A lone tryptophan sits among the alanines and charged side chains of a mostly helical patch on our target, a RidA family protein. The binder is a nanobody, numbered sequentially along its chain, as is the target. Every structure and change in binding described here is predicted rather than measured.

Target sequence: MDRQHVSTGTEWESAVGYSRAVRVGPHVHVAGTTATDAAGELVGRGDPGEQTRQALENVARALDEAGASIEDVVRTRLYVTDVEDWEAIGEAHAAVFGAVRPATSMVEVARLIDSAMCVEIEATAIVADAATDGARDDDTPDDGTADGSTPDGSTVDCSTIDGSTAAVDAGTE

Starting nanobody: QVQLVETGGGLVQPGGSLRLSCTASGFTDDFYSLTWYRQAPGKQRELVAVISIRFGITNYTDSVRGRFTISRDNTKNMVYLQMNSLKPEDTAVYYCNVNFGSSWGQGTQVTVSS

The two are predicted to dock like this:
């Protein structure tokens, strides 16, 4: 199977050995993702709901760069520093995934790599080829944007999220 | 605070159509999901349809798939449920809700009877 790596475009990703996302055939794995903006600054300090929103926007971008979308997501894992934040975090998750309803876990962890981070999210997607399956959603037959993959060389020119989240995951599972 | 107002219910014969509206005031962006639920007398409230506003993704419970359509107005405060080919088993009070929050409106009654 072909393997595609989604990258933030820094040379350190190859030196440390991490990717923002990896696609193998229809399977897309998005690395643990936190609430950083394009400049790498944390969004939503002290606000787990806002951090979840930003993290999920970052996940959506990584999926898009891998030729997938939010509707292809089958699993999310939410690593949180305070499980009592579940309502605010869950609200933001539902804003994205209310129609998709992936298999989801939320677990409390002792800490994330930056003490100001409240949530880290990883996602797994499986891309169904719309031409092969015949149905993407409730009978939308025009599939002008999605024959399962339309990456006409866009993999490189998309917005990049710097390697801060991927570097966090490099080798310490 | 988010306020939810449902309108558009009524009495209709089987096979007829209704369009429900949900106004969800208090939002200034599109980062939310809106759901339609219904509750028939003596039954639990059940999910009918959902839309992720930012991402345009919709889903439906199986019993309404192909008959009901959830959509957003170009105005940012209104979500619709177009209900076609209505059946007596669609009779219920219909509610809209934001994400899985605890805020509920009064609902709007839909009655399908011959």
């Amino acid at each position: 199977m072909d393997r595609q790596h989604v990258s933030t475009g820094t040379e350190w990703e190859s030196a440390v050995g991490y990717s923002r996302a990896v696609r193998v055939g229809p399977h897309v794995h998005v690395a643990g993702t936190t609430a950083t903006d394009a400049a790498g600054e944390l969004v939503g300090r002290g606000d787990p709901g806002e951090q979840t929103r930003q993290a999920l926007e970052n996940v959506a971008r990584a999926l898009d760069e891998a030729g997938a979308s939010i509707e292809d997501v089958v699993r999310t894992r939410l690593y949180v520093t305070d499980v009592e934040d579940w309502e605010a975090i869950g609200e933001a998750h539902a804003a994205v995934f209310g129609a998709v309803r992936p298999a989801t876990s939320m677990v409390e962890v002792a800490r994330l790599i930056d003490s100001a981070m409240c949530v880290e999210i990883e996602a797994t997607a499986i891309v169904a080829d719309a031409a092969t399956d015949g149905a993407r959603d409730d009978d939308t037959p025009d599939d002008g944007t999605a024959d399962g993959s339309t990456p006409d060389g866009s993999t490189v020119d998309c917005s990049t999220i710097d390697g801060s989240t991927a570097a966090v995951d490099a080798g310490t599972e | 605070q988010v306020q939810l107002v449902e309108t558009g219910g009524g009495l209709v014969q089987p096979g007829g159509s209704l369009r429900l509206s949900c106004t969800a005031s208090g939002f200034t962006d599109d980062f939310y999901s809106l759901t339609w639920y219904r509750q028939a007398p003596g039954k639990q409230r059940e999910l009918v349809a959902v839309i992720s506003i930012r991402f345009g993704i919709t889903n439906y419970t199986d019993s309404v798939r192909g008959r009901f359509t959830i959509s957003r107005d170009n105005t940012k405060n209104m979500v619709y449920l177009q209900m076609n080919s209505l059946k007596p088993e669609d009779t219920a009070v219909y509610y809209c809700n934001v994400n899985f929050g605890s805020s509920w409106g009064q609902g709007t009654q839909v009655t399908v009877s011959s």

Each variant is built from, and compared with, the best nanobody so far, called the parent sequence.

Consider N99Y. Does it raise, lower, or preserve predicted binding? It roughly preserves it. In CDR3, Asn99 rests against the target's Glu91, whereas tyrosine meets target Ala94 and Val168 in a shifted pose, and the binder's Phe100 picks up Glu91. The trade seems even, and the mutation is not kept.

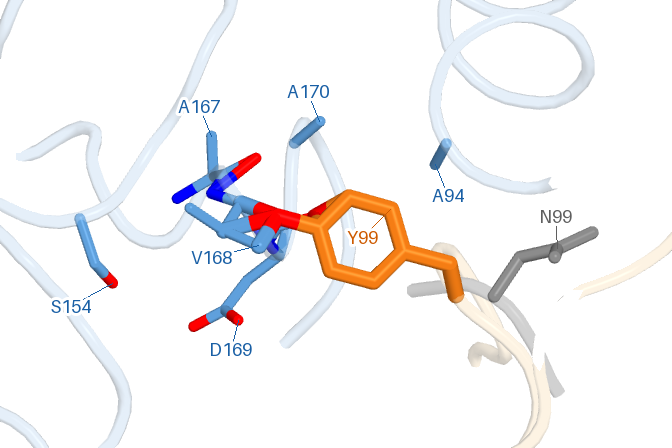
N99Y near target Ala94 and Val168, with the old side chain gray, the new one orange and target residues blue. These views use one predicted model apiece and draw its polar contacts as dashes; the text follows the consensus of the predictions, so the two can differ.

Which direction does predicted affinity move with F31V? Downward. Phe31 in CDR1 lies across the target's Arg53, Glu57, Ala92, Ala95 and Val96. With valine, the nanobody cannot be placed reliably, probably because so short a side chain cannot span this surface.

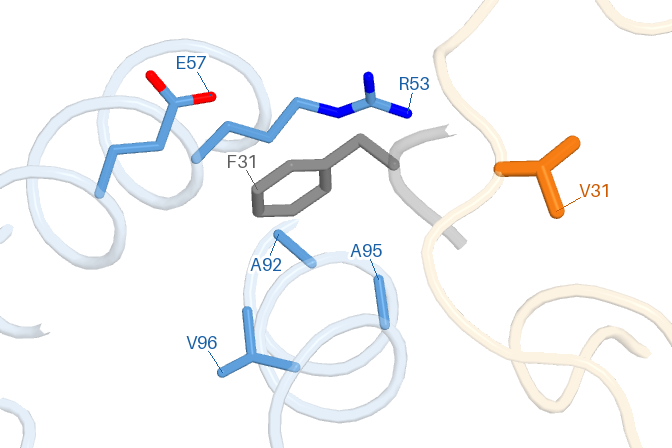
F31V overlaid on the parent pose, beside target Arg53, Glu57 and Val96.

In which direction does Y32Q/N59V push modelled binding? Downward. Tyr32 in CDR1 only grazes target Ala95, but Asn59 in CDR2 sits against target Ala99 and hydrogen-bonds to its backbone. No dependable pose emerges. Valine's side chain cannot make that bond, though either mutation could be responsible.

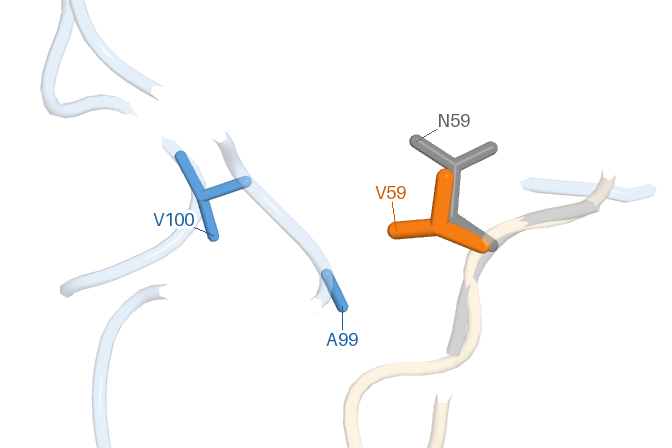
N59V on the parent pose, beside target Ala99 and Val100.

What is the expected binding outcome of F31W/T58I? Probably much improved binding, and this variant becomes the parent sequence. Trp31 keeps the target's Arg53, Glu57, Ala95 and Val96 while giving up Ala92, and CDR2 position 58 merely brushes target Ala99 before and after. The binder's Phe100 gains target Trp86, Glu87 and Glu91. The broader ring may seat the nanobody better, but neither mutation is tested alone.

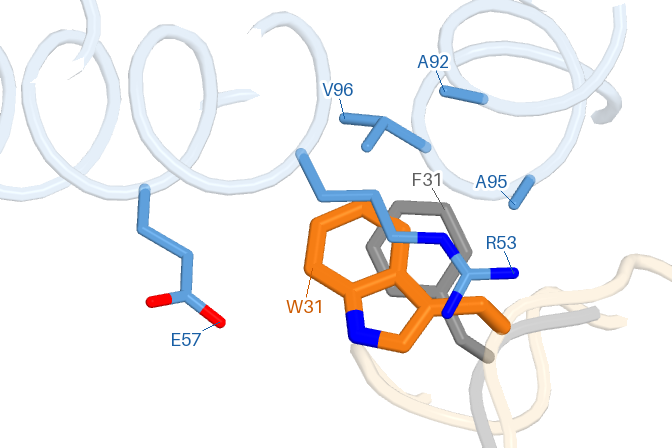
F31W among target Arg53, Glu57, Ala92, Ala95 and Val96.

Consider W31D/S33T. Is it predicted to raise, lower, or preserve binding? To lower it sharply, leaving no credible pose. Aspartate removes the binder's large ring and puts a negative charge near target Glu57. Threonine may also crowd the spot where Ser33 in CDR1 hydrogen-bonds to the backbone of target Ala94 and Ala95.

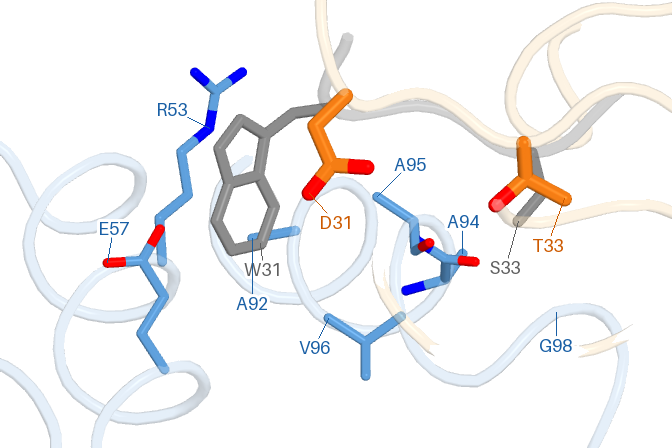
W31D/S33T on the parent pose, near target Glu57, Ala94 and Ala95.

Which direction does computed affinity move with I57W/N59M? Far downward. Ile57 in CDR2 nestles among the target's Ile70, Glu71, Ala99 and Val100, where tryptophan may be too bulky. Methionine cannot replace the hydrogen bond from the binder's Asn59, and the variant finds no convincing placement.

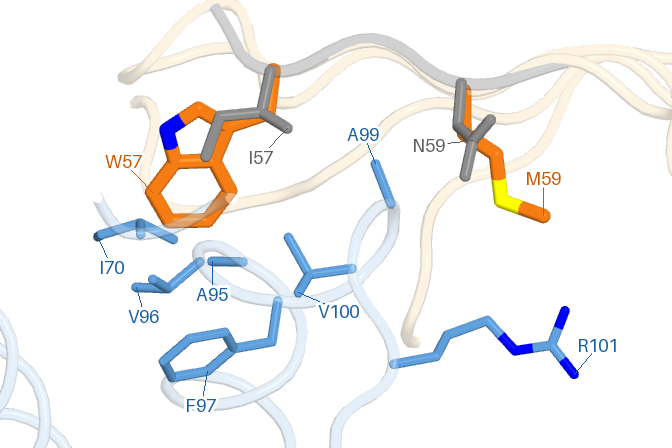
I57W/N59M on the parent pose, near target Ile70, Ala99 and Val100.

In which direction does I57V/N59I push predicted binding? Steeply downward, again without a reliable pose. Valine offers less surface to target Ile70 and Val100, and isoleucine has no polar group for the backbone of target Ala99. Every pair so far that makes binder position 59 nonpolar fares worse, which suggests a shared cause without proving it.

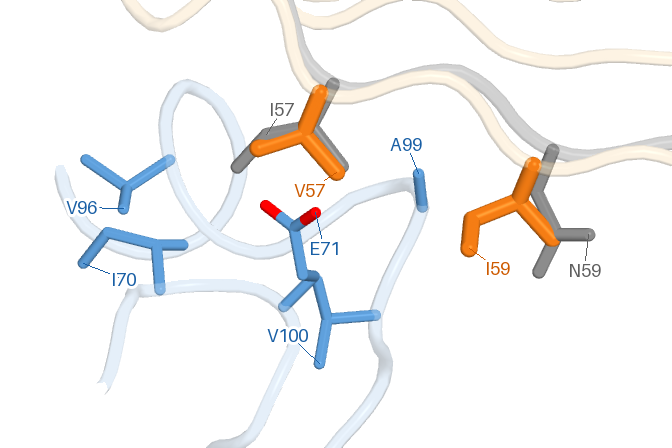
I57V/N59I beside target Ile70, Glu71, Ala99 and Val100.

What is the expected outcome of S33Q/R54K? Probably diminished binding. Lysine preserves the salt bridge from CDR2 position 54 to target Glu57. The longer Gln33, however, bonds to the target backbone at Gly98 instead of Ala94 and Ala95, and the binder's Trp31 loses touch with Ala95. A small serine may let CDR1 sit closer to the helix, although the lysine could also contribute.

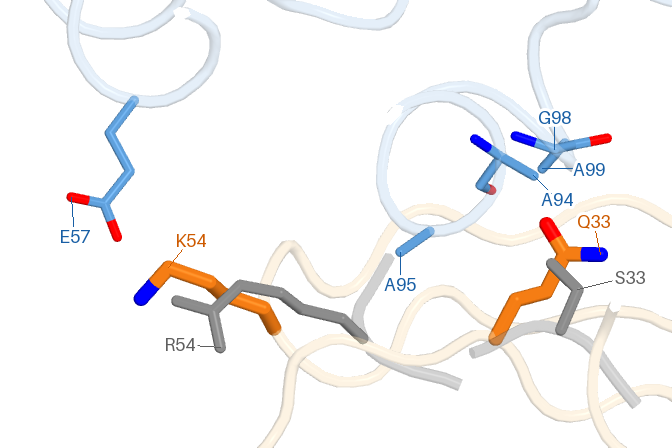
S33Q/R54K with target Glu57, Ala94, Ala95 and Gly98.

Consider W31F/F100V. Does it raise, lower, or preserve modelled binding? It lowers it. As the pose moves, binder position 31 exchanges target Glu57 for Ala92. In CDR3, Phe100 covers the target's Trp86, Glu87, Gly90 and Glu91, whereas valine scarcely reaches Glu91. Both side chains shrink, so the cost may be shared.

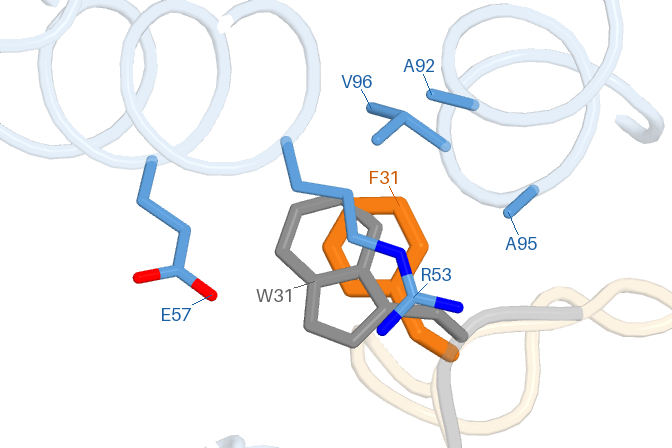
W31F among target Arg53, Glu57, Ala92, Ala95 and Val96.

Which direction does predicted affinity move with Y32F? Hardly anywhere, and the parent sequence stays. The pose adjusts, but either ring only skims target Ala95, so the hydroxyl of the binder's Tyr32 appears to add little.

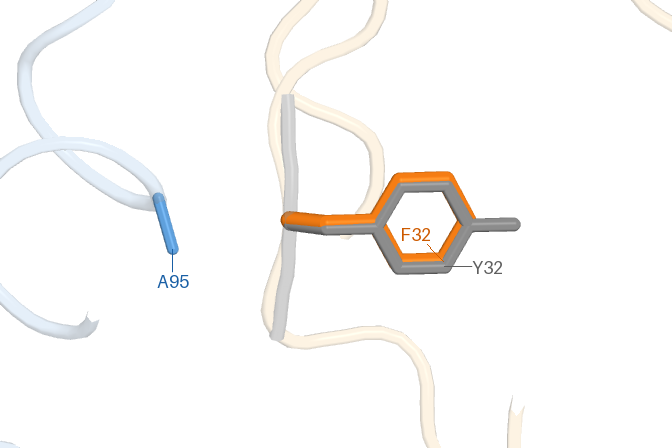
Y32F beside target Ala95.

In which direction does W31R/N99R push computed binding? Strongly downward, with no trustworthy pose. The binder loses the ring lying against target Arg53 and brings a like charge to that spot. The second arginine may also be too long where the binder's Asn99 meets target Ala94.

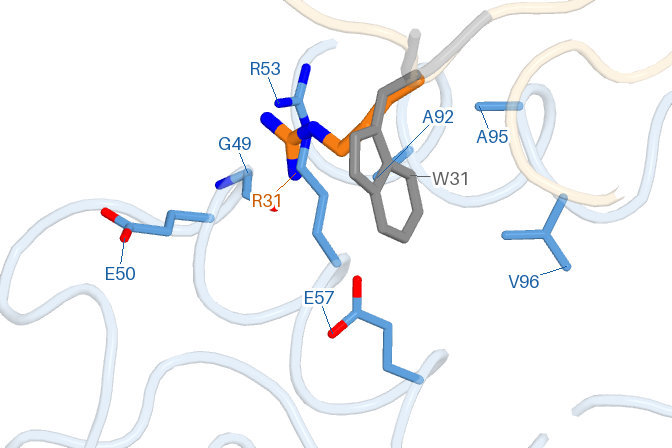
W31R on the parent pose, near target Arg53, Glu57 and Val96.

What is the expected binding outcome of F55W? Probably improved binding, and the mutation joins the parent sequence. Just before this change, Phe55 in CDR2 touches only target Val96, while tryptophan reaches Ala60 and Ile70 as well. The larger ring seems to fill this nonpolar patch more completely.

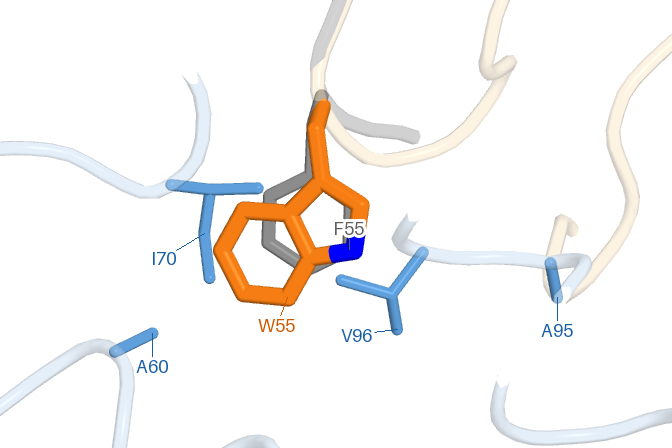
F55W with target Ala60, Ile70 and Val96.

Consider G56S/N59Y. Is binding predicted to rise, fall, or hold? To fall a long way, with no well-defined pose. Gly56 in CDR2 has no consistent target contact, though its flexibility may help shape the loop. Tyrosine is probably too long to reproduce the bond from the binder's Asn59 to target Ala99.

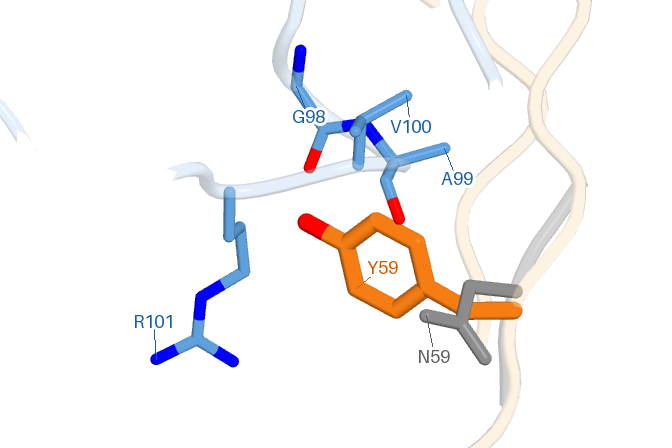
N59Y on the parent pose, near target Ala99, Val100 and Arg101.

Which direction does modelled affinity move with N99W? Downward. In the current parent sequence, Asn99 touches target Ala94 and hydrogen-bonds to the backbone of target Glu91. Tryptophan keeps only the Ala94 contact and displaces the pose, so it apparently gives up a bond for nothing in return.

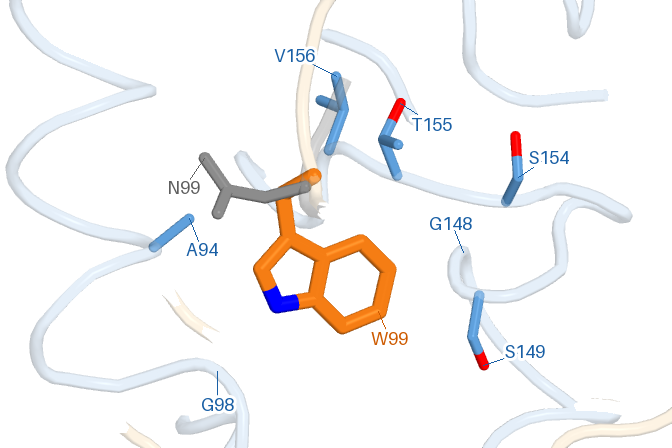
N99W near target Ala94 and Gly98.

In which direction does D30T/R54L push predicted binding? Far downward, and the placement becomes uncertain. Asp30 in CDR1 has no lasting partner on the target, but the binder's Arg54 forms a salt bridge with target Glu57. Leucine cannot do so, which is the likelier explanation, though the pair does not isolate it.

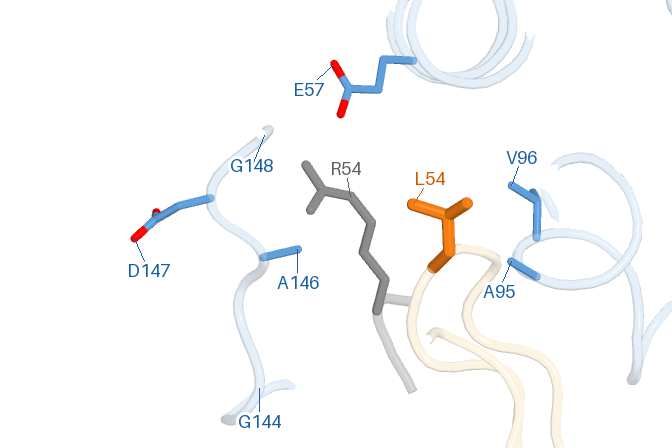
R54L on the parent pose, near target Glu57, Ala95 and Val96.

What is the expected outcome of D29Y? Probably greatly diminished binding. Asp29 in CDR1 forms a salt bridge with target Arg53, and tyrosine merely leans on that arginine. The pose moves, the binder's Ser52 loses its bond to the backbone of target Ala95, and CDR3 rearranges its contacts, with Phe100 leaving target Trp86. The charge pair seems to hold the wider interface in register.

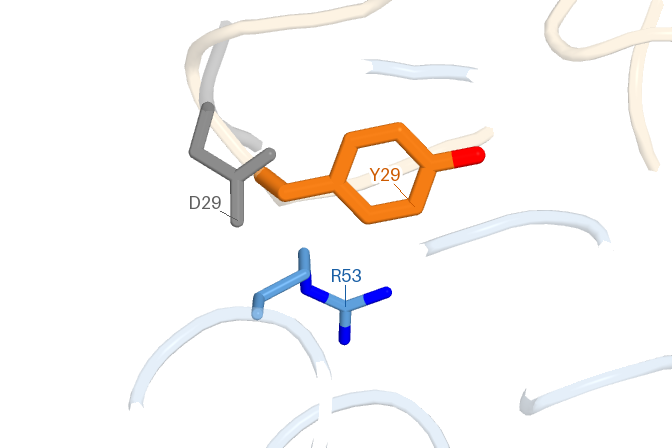
D29Y beside target Arg53.

Consider N59S/N99Y. Does it raise, lower, or preserve predicted binding? It raises it, and both mutations are carried forward. The binder's Ser59 retains the contact and backbone bond with target Ala99. In a shifted pose, its Tyr99 rests on target Ala94 and Gly98, bonding to the backbone of Gly98 instead of Glu91, and its Phe100 gains Ala94. N99Y alone is about neutral in the starting nanobody, so the benefit may come from serine, from the pairing, or from tyrosine in this newer setting.

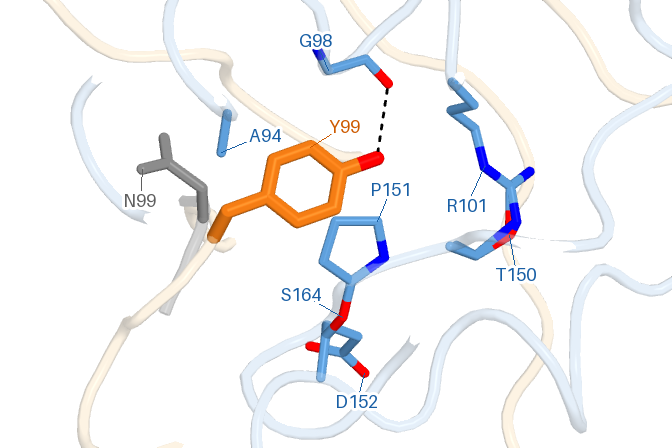
N99Y near target Ala94, Gly98 and Arg101.

Which direction does computed affinity move with F100G? Sharply downward. The binder's Phe100 spreads over target Trp86, Glu87, Gly90, Glu91 and Ala94, while glycine holds no stable contact. The pose changes and the binder's Tyr99 loses its bond to target Gly98, suggesting that the ring also steadies its neighbour.

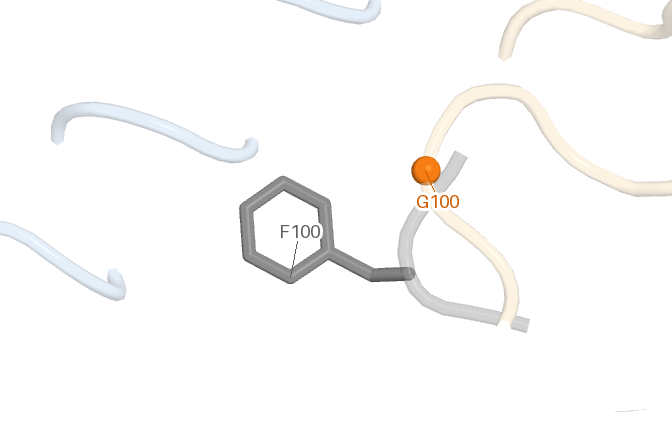
F100G, with no target residue close enough to be drawn.

The best design overall carries F31W/F55W/T58I/N59S/N99Y. It is predicted to bind far better than the starting nanobody, and its interface is modelled with confidence.

Final nanobody: QVQLVETGGGLVQPGGSLRLSCTASGFTDDWYSLTWYRQAPGKQRELVAVISIRWGIISYTDSVRGRFTISRDNTKNMVYLQMNSLKPEDTAVYYCNVYFGSSWGQGTQVTVSS

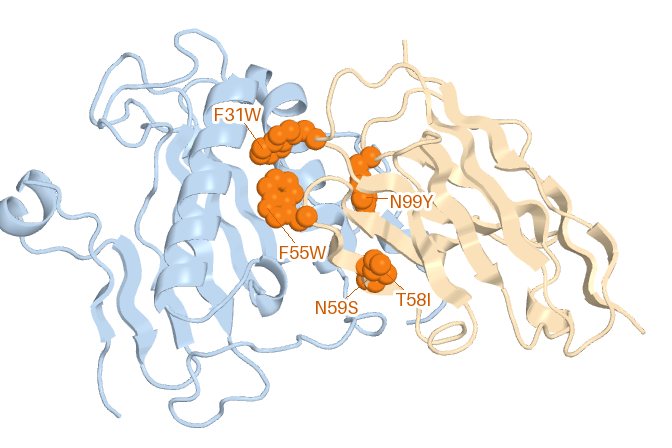
The final complex, with the target pale blue, the binder pale orange and the mutated side chains as orange spheres.

Against this target, the predictions favor broad aromatic side chains laid over the helices. These are tryptophan at binder position 31 over target Arg53, Glu57, Ala95 and Val96, tryptophan at 55 against target Ile70 and Val96, and phenylalanine at 100 beside target Trp86. A medium-sized nonpolar residue, Ile57, appears to suit the space by target Val100. They also favor keeping two salt bridges, from binder Asp29 to target Arg53 and from binder Arg54 to target Glu57.

Where the target's alanines and glycine leave its backbone accessible, the models favor hydrogen-bonding side chains: small serines at binder positions 33, 52 and 59, with tyrosine at 99 in that company. The clearest things to avoid are shrinking binder position 31 or 100, replacing the charge at 29 with a ring, and putting tryptophan at 99. On the weaker evidence of paired mutations, the predictions also disfavor charge at 31, a larger residue at 33, an uncharged one at 54, resizing 57, and nonpolar or bulky side chains at 59.